User: The target is an Asp23/Gls24 family envelope stress response protein from Streptosporangiales.

Target sequence: MIADRALACRGVARLSGGPFGTVATYLPGQRLTGVSADERDVEIAIVATLDRPLPQTADEVRSAVADLAGDRPVHVRVDDIIVEGT

Starting minibinder sequence: SYPIPVSIKINGNILELEAIEEDGKSRLELLRFELKSKDEKKRKEFEKIRDKIKKDFEDFFKEKQ

The predicted pose of the binder on its target:
Amino acid sequence: MIADRALACRGVARLSGGPFGTVATYLPGQRLTGVSADERDVEIAIVATLDRPLPQTADEVRSAVADLAGDRPVHVRVDDIIVEGT
Amino acid sequence: SYPIPVSIKINGNILELEAIEEDGKSRLELLRFELKSKDEKKRKEFEKIRDKIKKDFEDFFKEKQ
């Protein structure tokens, strides 16, 4: 599943539904927040940590799901970040 | 591997960056930056995060090119 591959990437704390809760995939009896895929593209919304550079995290997420996306572009959006220390 | 098309939004504060990718070329554009913090300490923290993120993307694209 796309969601499982994204969550396995280092630097991804969790998936996010986007600013309007619209990034989601519907399955029988459940809703997967953070992945929206249609015939045009695949969109993945994450909450990332700052342990690693964000572009590196985003690129690894894109690469991890690329074969499931086929010819569709994969958009990775960082909706929030978790900052260690205050 | 091909440069990533990345849009980044940080909830509560707006930092939008877009890597514009067309076959054979990619570039980084800063689309929008808004800071909603009223606290001077929080403003400085977000500015540091903004600068780190911007530098990390610039470094990332240098490596890919």

Expert: All structures and changes in binding discussed here are computed predictions, not measurements.

User: Call the best design so far the template, beginning with this minibinder. Evaluate P5→Y, I8→L and K42→D together: better binder, worse binder, or equivalent?

Expert: Equivalent, by prediction. Binder positions 5 and 8 lie in the first strand and 42 in the helix, and none of the new residues keeps a stable contact with the target. The starting design, which has no reliable binding pose, remains the template.

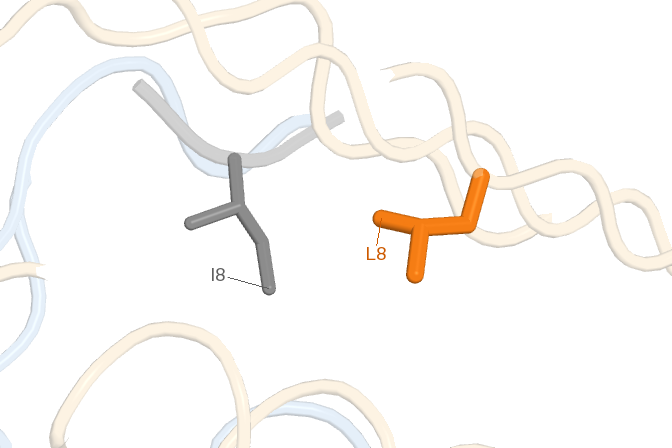
I8→L, with the old side chain gray and the new one orange; target residues, blue when shown, are too distant to appear. In every panel, a dashed line is a polar contact in that particular model; the text counts only contacts that most of the models share.

User: Tell me whether I8→L alone leaves binding better or worse than the template's.

Expert: Neither; predicted binding looks about equal. Leucine keeps the hydrophobic character and only moves a branch point. The binder's placement is uncertain with either residue.

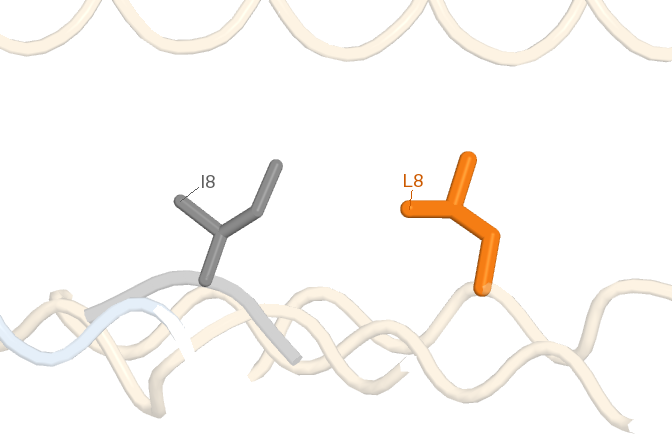
I8→L, with no target residue near enough to draw.

User: Is it true, as my colleague thinks, that the mutant with I8→L, N11→G and K64→R binds more poorly than the template?

Expert: No, predicted binding is comparable. Glycine allows a binder loop more flexibility, and arginine preserves the positive charge near the helix's end, but the binder still finds no definite site.

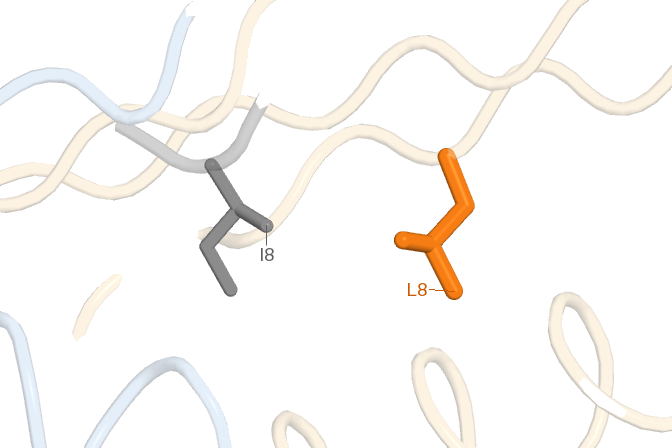
I8→L in the triple mutant, with no target residue in range.

User: Evaluate I4→T: better, worse, or equivalent?

Expert: Equivalent, as modelled. Threonine retains the branched shape that suits the binder's first strand while adding a hydroxyl. Neither version docks convincingly, so there are no contacts to compare.

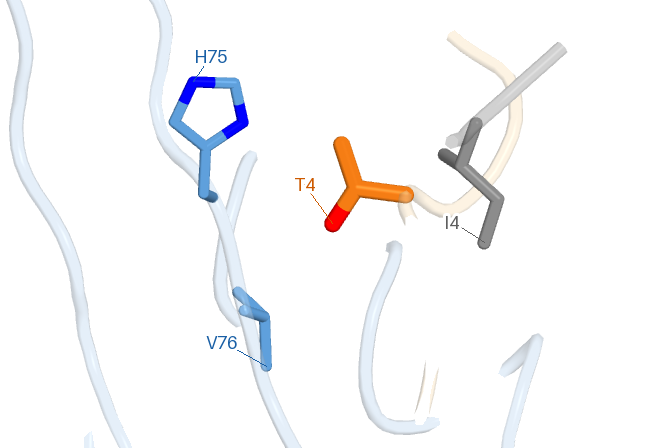
I4→T, shown with target H75 and V76.

User: Tell me whether I4→Y, P5→A and I8→E together leave the mutant binding the target better or worse than the template does.

Expert: Neither; the prediction is about level. The binder's first strand gains an aromatic ring and a negative charge and loses a proline, yet how it would meet the target stays unresolved.

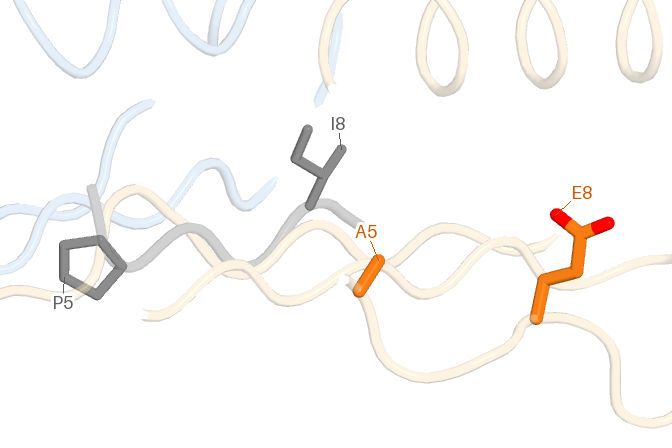
I8→E and P5→A, with no target residue close enough to show.

User: My colleague thinks I4→L binds more poorly than the template. Is that true?

Expert: No, computed binding is comparable. Exchanging one hydrophobic isomer for another in the strand leaves the binder without a settled position, as before.

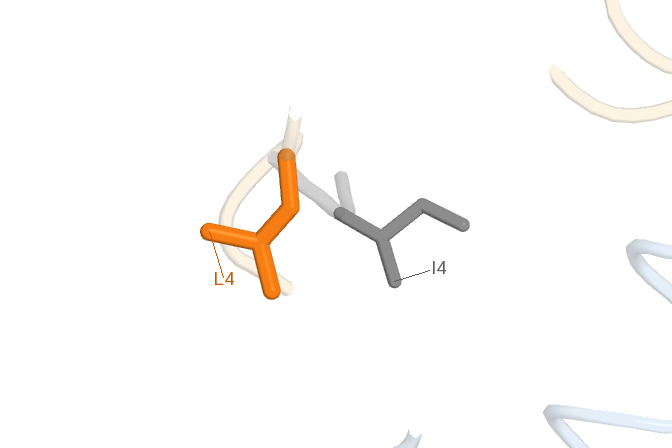
I4→L, with no target residue within drawing distance.

User: Evaluate D56→N: better, worse, or equivalent?

Expert: A worse binder, by prediction. The substitution removes a negative charge from the binder's helix while keeping nearly the same shape. Neither design has a trustworthy pose, so contacts cannot explain the decline.

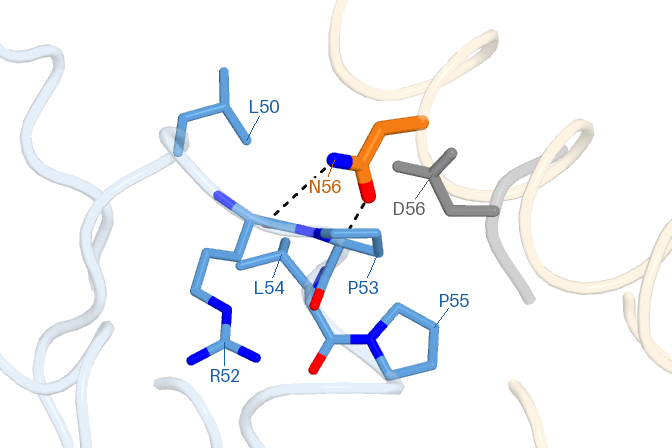
D56→N, shown with target L50, R52, P53, L54 and P55.

User: Tell me whether P5→Y alone leaves binding better or worse.

Expert: Far better, in the prediction, and this mutant becomes the template. The previously unplaced binder now has a defined pose, with its Y5 lying against target R77 and forming a main-chain hydrogen bond with target V78.

Proline lacks the backbone NH used in strand pairing, so replacing it plausibly lets the binder's strand join the target's, while the ring supplies a surface for arginine. Removing proline is no guarantee, though: P5→A and even P5→Y gave no gain alongside other substitutions, which may have masked a benefit.

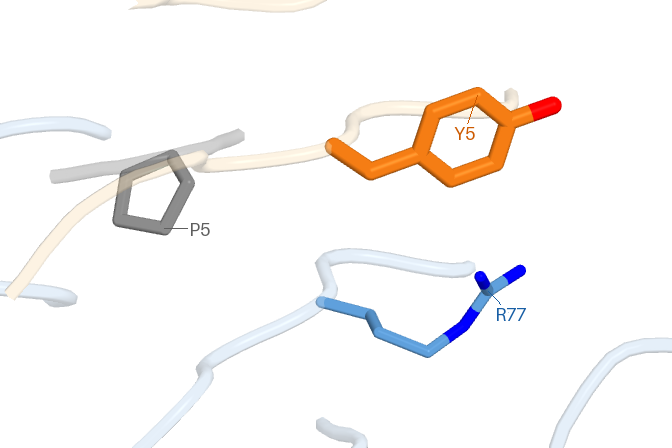
P5→Y, shown with target R77.

User: Is my colleague correct that combining Y2→F, P3→E and I8→L gives poorer binding than this template?

Expert: No, binding is expected to be comparable. In the binder's first strand, F2 rests on target R62, which Y2 only grazed. E3 replaces proline's glancing contacts with packing against target H75 and a backbone hydrogen bond to V76. L8 reaches target D80 as well as I81. However, binder I4 loses target R62, which may offset these additions. The template stays.

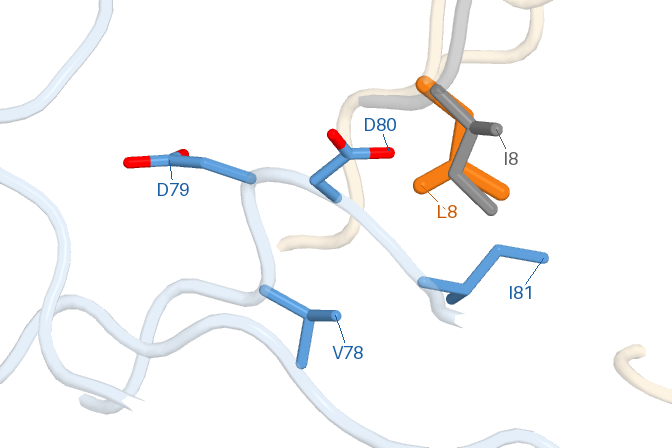
I8→L, shown with target V78, D79, D80 and I81.

User: Evaluate Y5→W, D56→F and F60→M together: better, worse, or equivalent?

Expert: Far worse, by prediction, with no dependable pose left. In the template, Y5 meets target R77 and V78, while on the helix D56 touches target P53 and P55, and F60 touches target P55, Q56 and D59. Strand and helix contacts change at once, so no single substitution can take the blame.

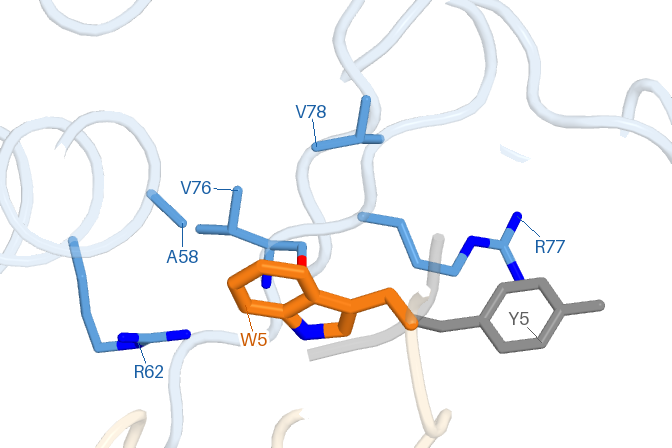
Y5→W, shown with target A58, R62, V76, R77 and V78.

User: Tell me whether D56→L leaves binding better or worse.

Expert: Much worse, as computed. Binder D56 sits against target P53 and P55, and with leucine the docking becomes uncertain. A hydrophobic residue might seem a natural partner for prolines, but this result and the earlier D56→N suggest that aspartate's charge matters, although no salt bridge is evident.

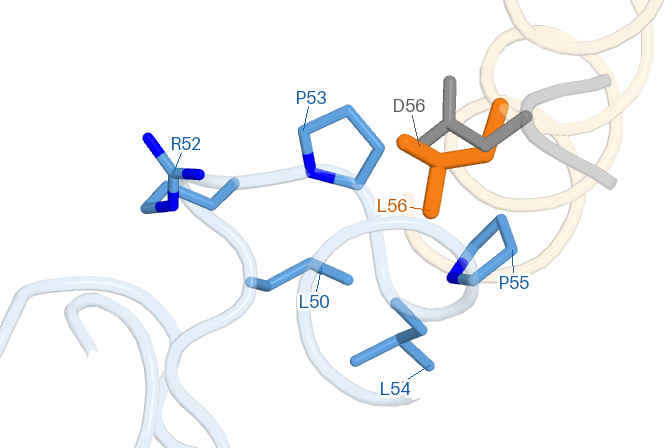
D56→L, shown with target L50, R52, P53, L54 and P55.

User: My colleague expects the mutant with Y5→F, I53→K and D56→A to bind more poorly. What is your opinion?

Expert: The prediction agrees with your colleague, by a wide margin, and the defined pose disappears. Lysine puts a charge where binder I53 nestled against target L50 and L54, alanine removes the carboxylate beside the target's prolines, and phenylalanine strips the hydroxyl from the ring by target R77. Any of these could contribute.

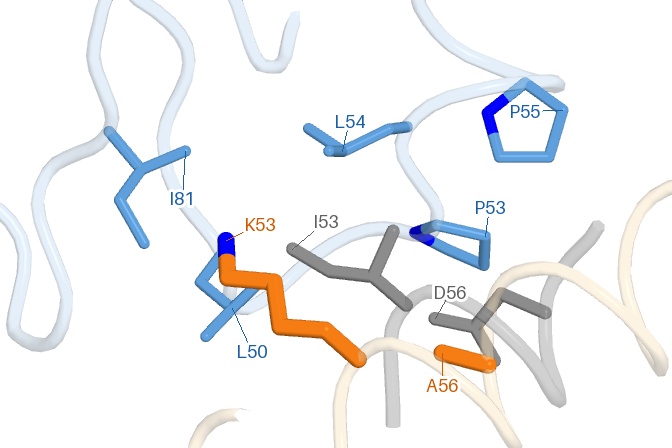
I53→K and D56→A, shown with target L50, P53, L54, P55 and I81.

User: Evaluate P3→E, I8→L and A19→Y together: better, worse, or equivalent?

Expert: A better binder, as modelled, and all three substitutions enter the template. Where P3 only brushed the target, E3 lies against target H75 and makes hydrogen bonds involving the backbone with H75 and V76, plausibly extending the strand pairing. L8 adds target D80 to the existing I81 contact. Elsewhere, binder I4 trades target R62 for P55, and binder F60 lets go of target Q56.

Y19, in the binder's second strand, has no lasting target contact, just like the alanine it replaces. This mutant alone cannot apportion the credit.

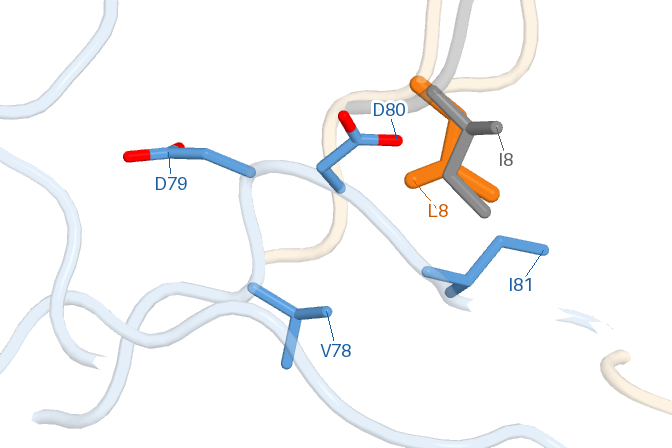
I8→L, with target V78, D79, D80 and I81 alongside.

User: Tell me whether D56→F alone leaves binding better or worse than this template's.

Expert: Far worse, by prediction. A bulky ring replaces the small acidic side chain next to target P53 and P55, and the binder can no longer be placed reliably. As with leucine, extra hydrophobic surface seems a poor substitute for aspartate.

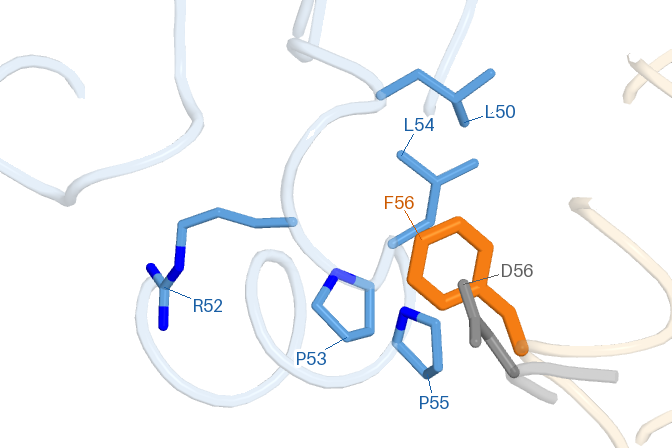
D56→F, shown with target L50, R52, P53, L54 and P55.

User: Is it true, as my colleague thinks, that Y2→F binds more poorly than the template?

Expert: No, it is predicted to bind more strongly, and it becomes the template. Y2 leaned only on target R62, whereas F2 fits against A58, D59 and R62 of the target's helix and V74 of its strand. Binder S1 and E3 gain backbone hydrogen bonds with target V74, and E3's bond to target H75 shifts from backbone to side chain.

Losing the hydroxyl may let the ring settle between helix and strand, securing the binder's N-terminus. Context seems to matter: the earlier mutant containing F2 brought no gain and differs from this one only in lacking Y19. That hints at an indirect role for Y19 that the contacts do not explain.

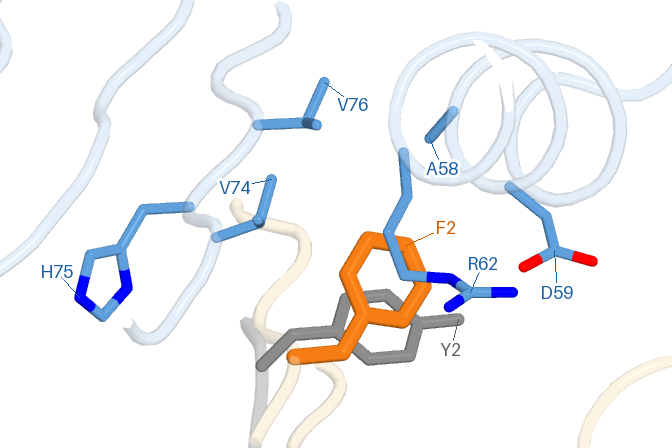
Y2→F, shown with target A58, D59, R62, V74, H75 and V76.

User: Evaluate F57→L: better, worse, or equivalent?

Expert: Far worse, as computed. F57 on the binder's helix covers target L54 and P55, while leucine reaches only P55. Binder I53 also loses target L50, and S1 and F2 lose their contacts with target V74. The larger ring probably helps seat the whole binder.

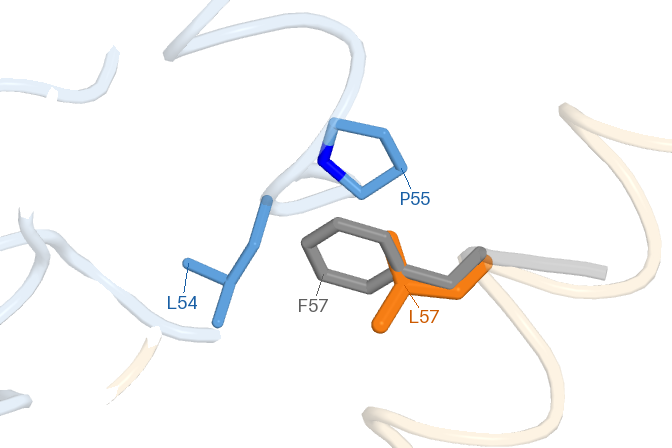
F57→L, shown with target L54 and P55.

User: Tell me whether R43→K leaves binding better or worse.

Expert: Neither; predicted binding is about equal. This helix position keeps its positive charge, and neither side chain consistently touches the target. The template keeps R43.

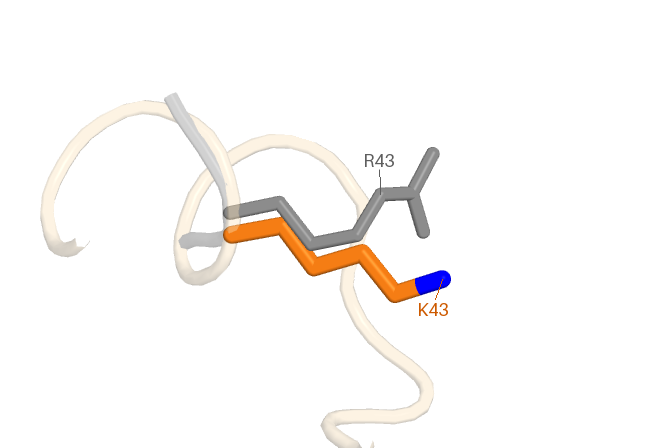
R43→K, with no target residue near enough to appear.

User: My colleague suspects K52→T binds more poorly. Is that so?

Expert: No, modelled binding is comparable. K52 on the binder's helix rests against target L50, and the shorter threonine gives up that contact, which suggests it contributes little. The template is unchanged.

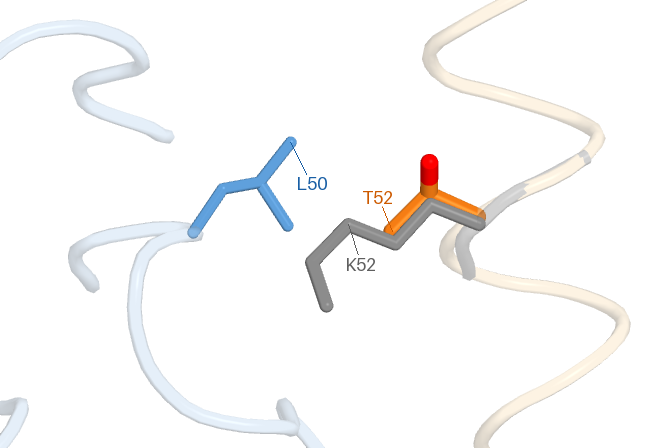
K52→T, shown with target L50.

User: Evaluate F57→D: better, worse, or equivalent?

Expert: Far worse, in the prediction. The ring that covered target L54 and P55 gives way to a short, charged side chain, and no clear pose survives. Lost packing and the cost of burying a carboxylate against a nonpolar patch are likely reasons.

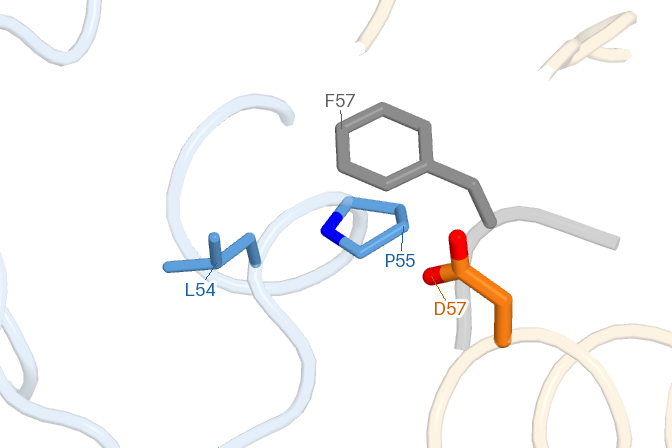
F57→D, shown with target L54 and P55.

User: Which design is best overall, and what does this target want from a binder?

Expert: The best carries Y2→F, P3→E, P5→Y, I8→L and A19→Y. It is predicted to bind far better than the starting design, with a confidently modelled interface.

Its sequence: SFEIYVSLKINGNILELEYIEEDGKSRLELLRFELKSKDEKKRKEFEKIRDKIKKDFEDFFKEKQ

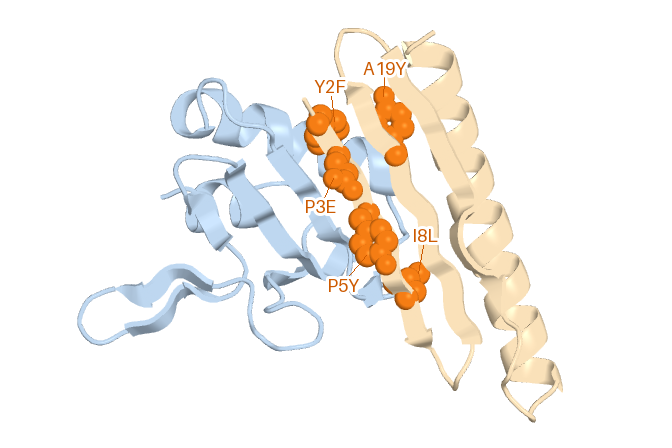
The whole final complex, with the target pale blue, the binder pale orange and the side chains that differ from the start as orange spheres.

The predictions favor a binder strand that pairs with the target's backbone at V74, V76 and V78, through binder S1, E3, Y5 and S7. Tyrosine suits position 5, against target R77, and phenylalanine suits position 2, between the target's helix and strand. Glutamate at 3 can hydrogen-bond to target H75, though its own contribution is not isolated. Hydrophobic residues complete the strand: I4 meets target P55 and A58, V6 meets target L54 and V78, and L8 and I10 meet target I81.

They also favor a binder helix covering the target's nonpolar patch at L50, P53, L54 and P55, with hydrophobic I49, I53 and F60, a small acidic aspartate at 56 and a large aromatic phenylalanine at 57. Binder positions 43 and 52 tolerate the substitutions tried.

They argue against proline at binder position 5, neutral or bulky hydrophobic replacements for D56, and smaller or charged replacements for F57. A charge at binder position 53 is also suspect, though it appears only alongside other substitutions.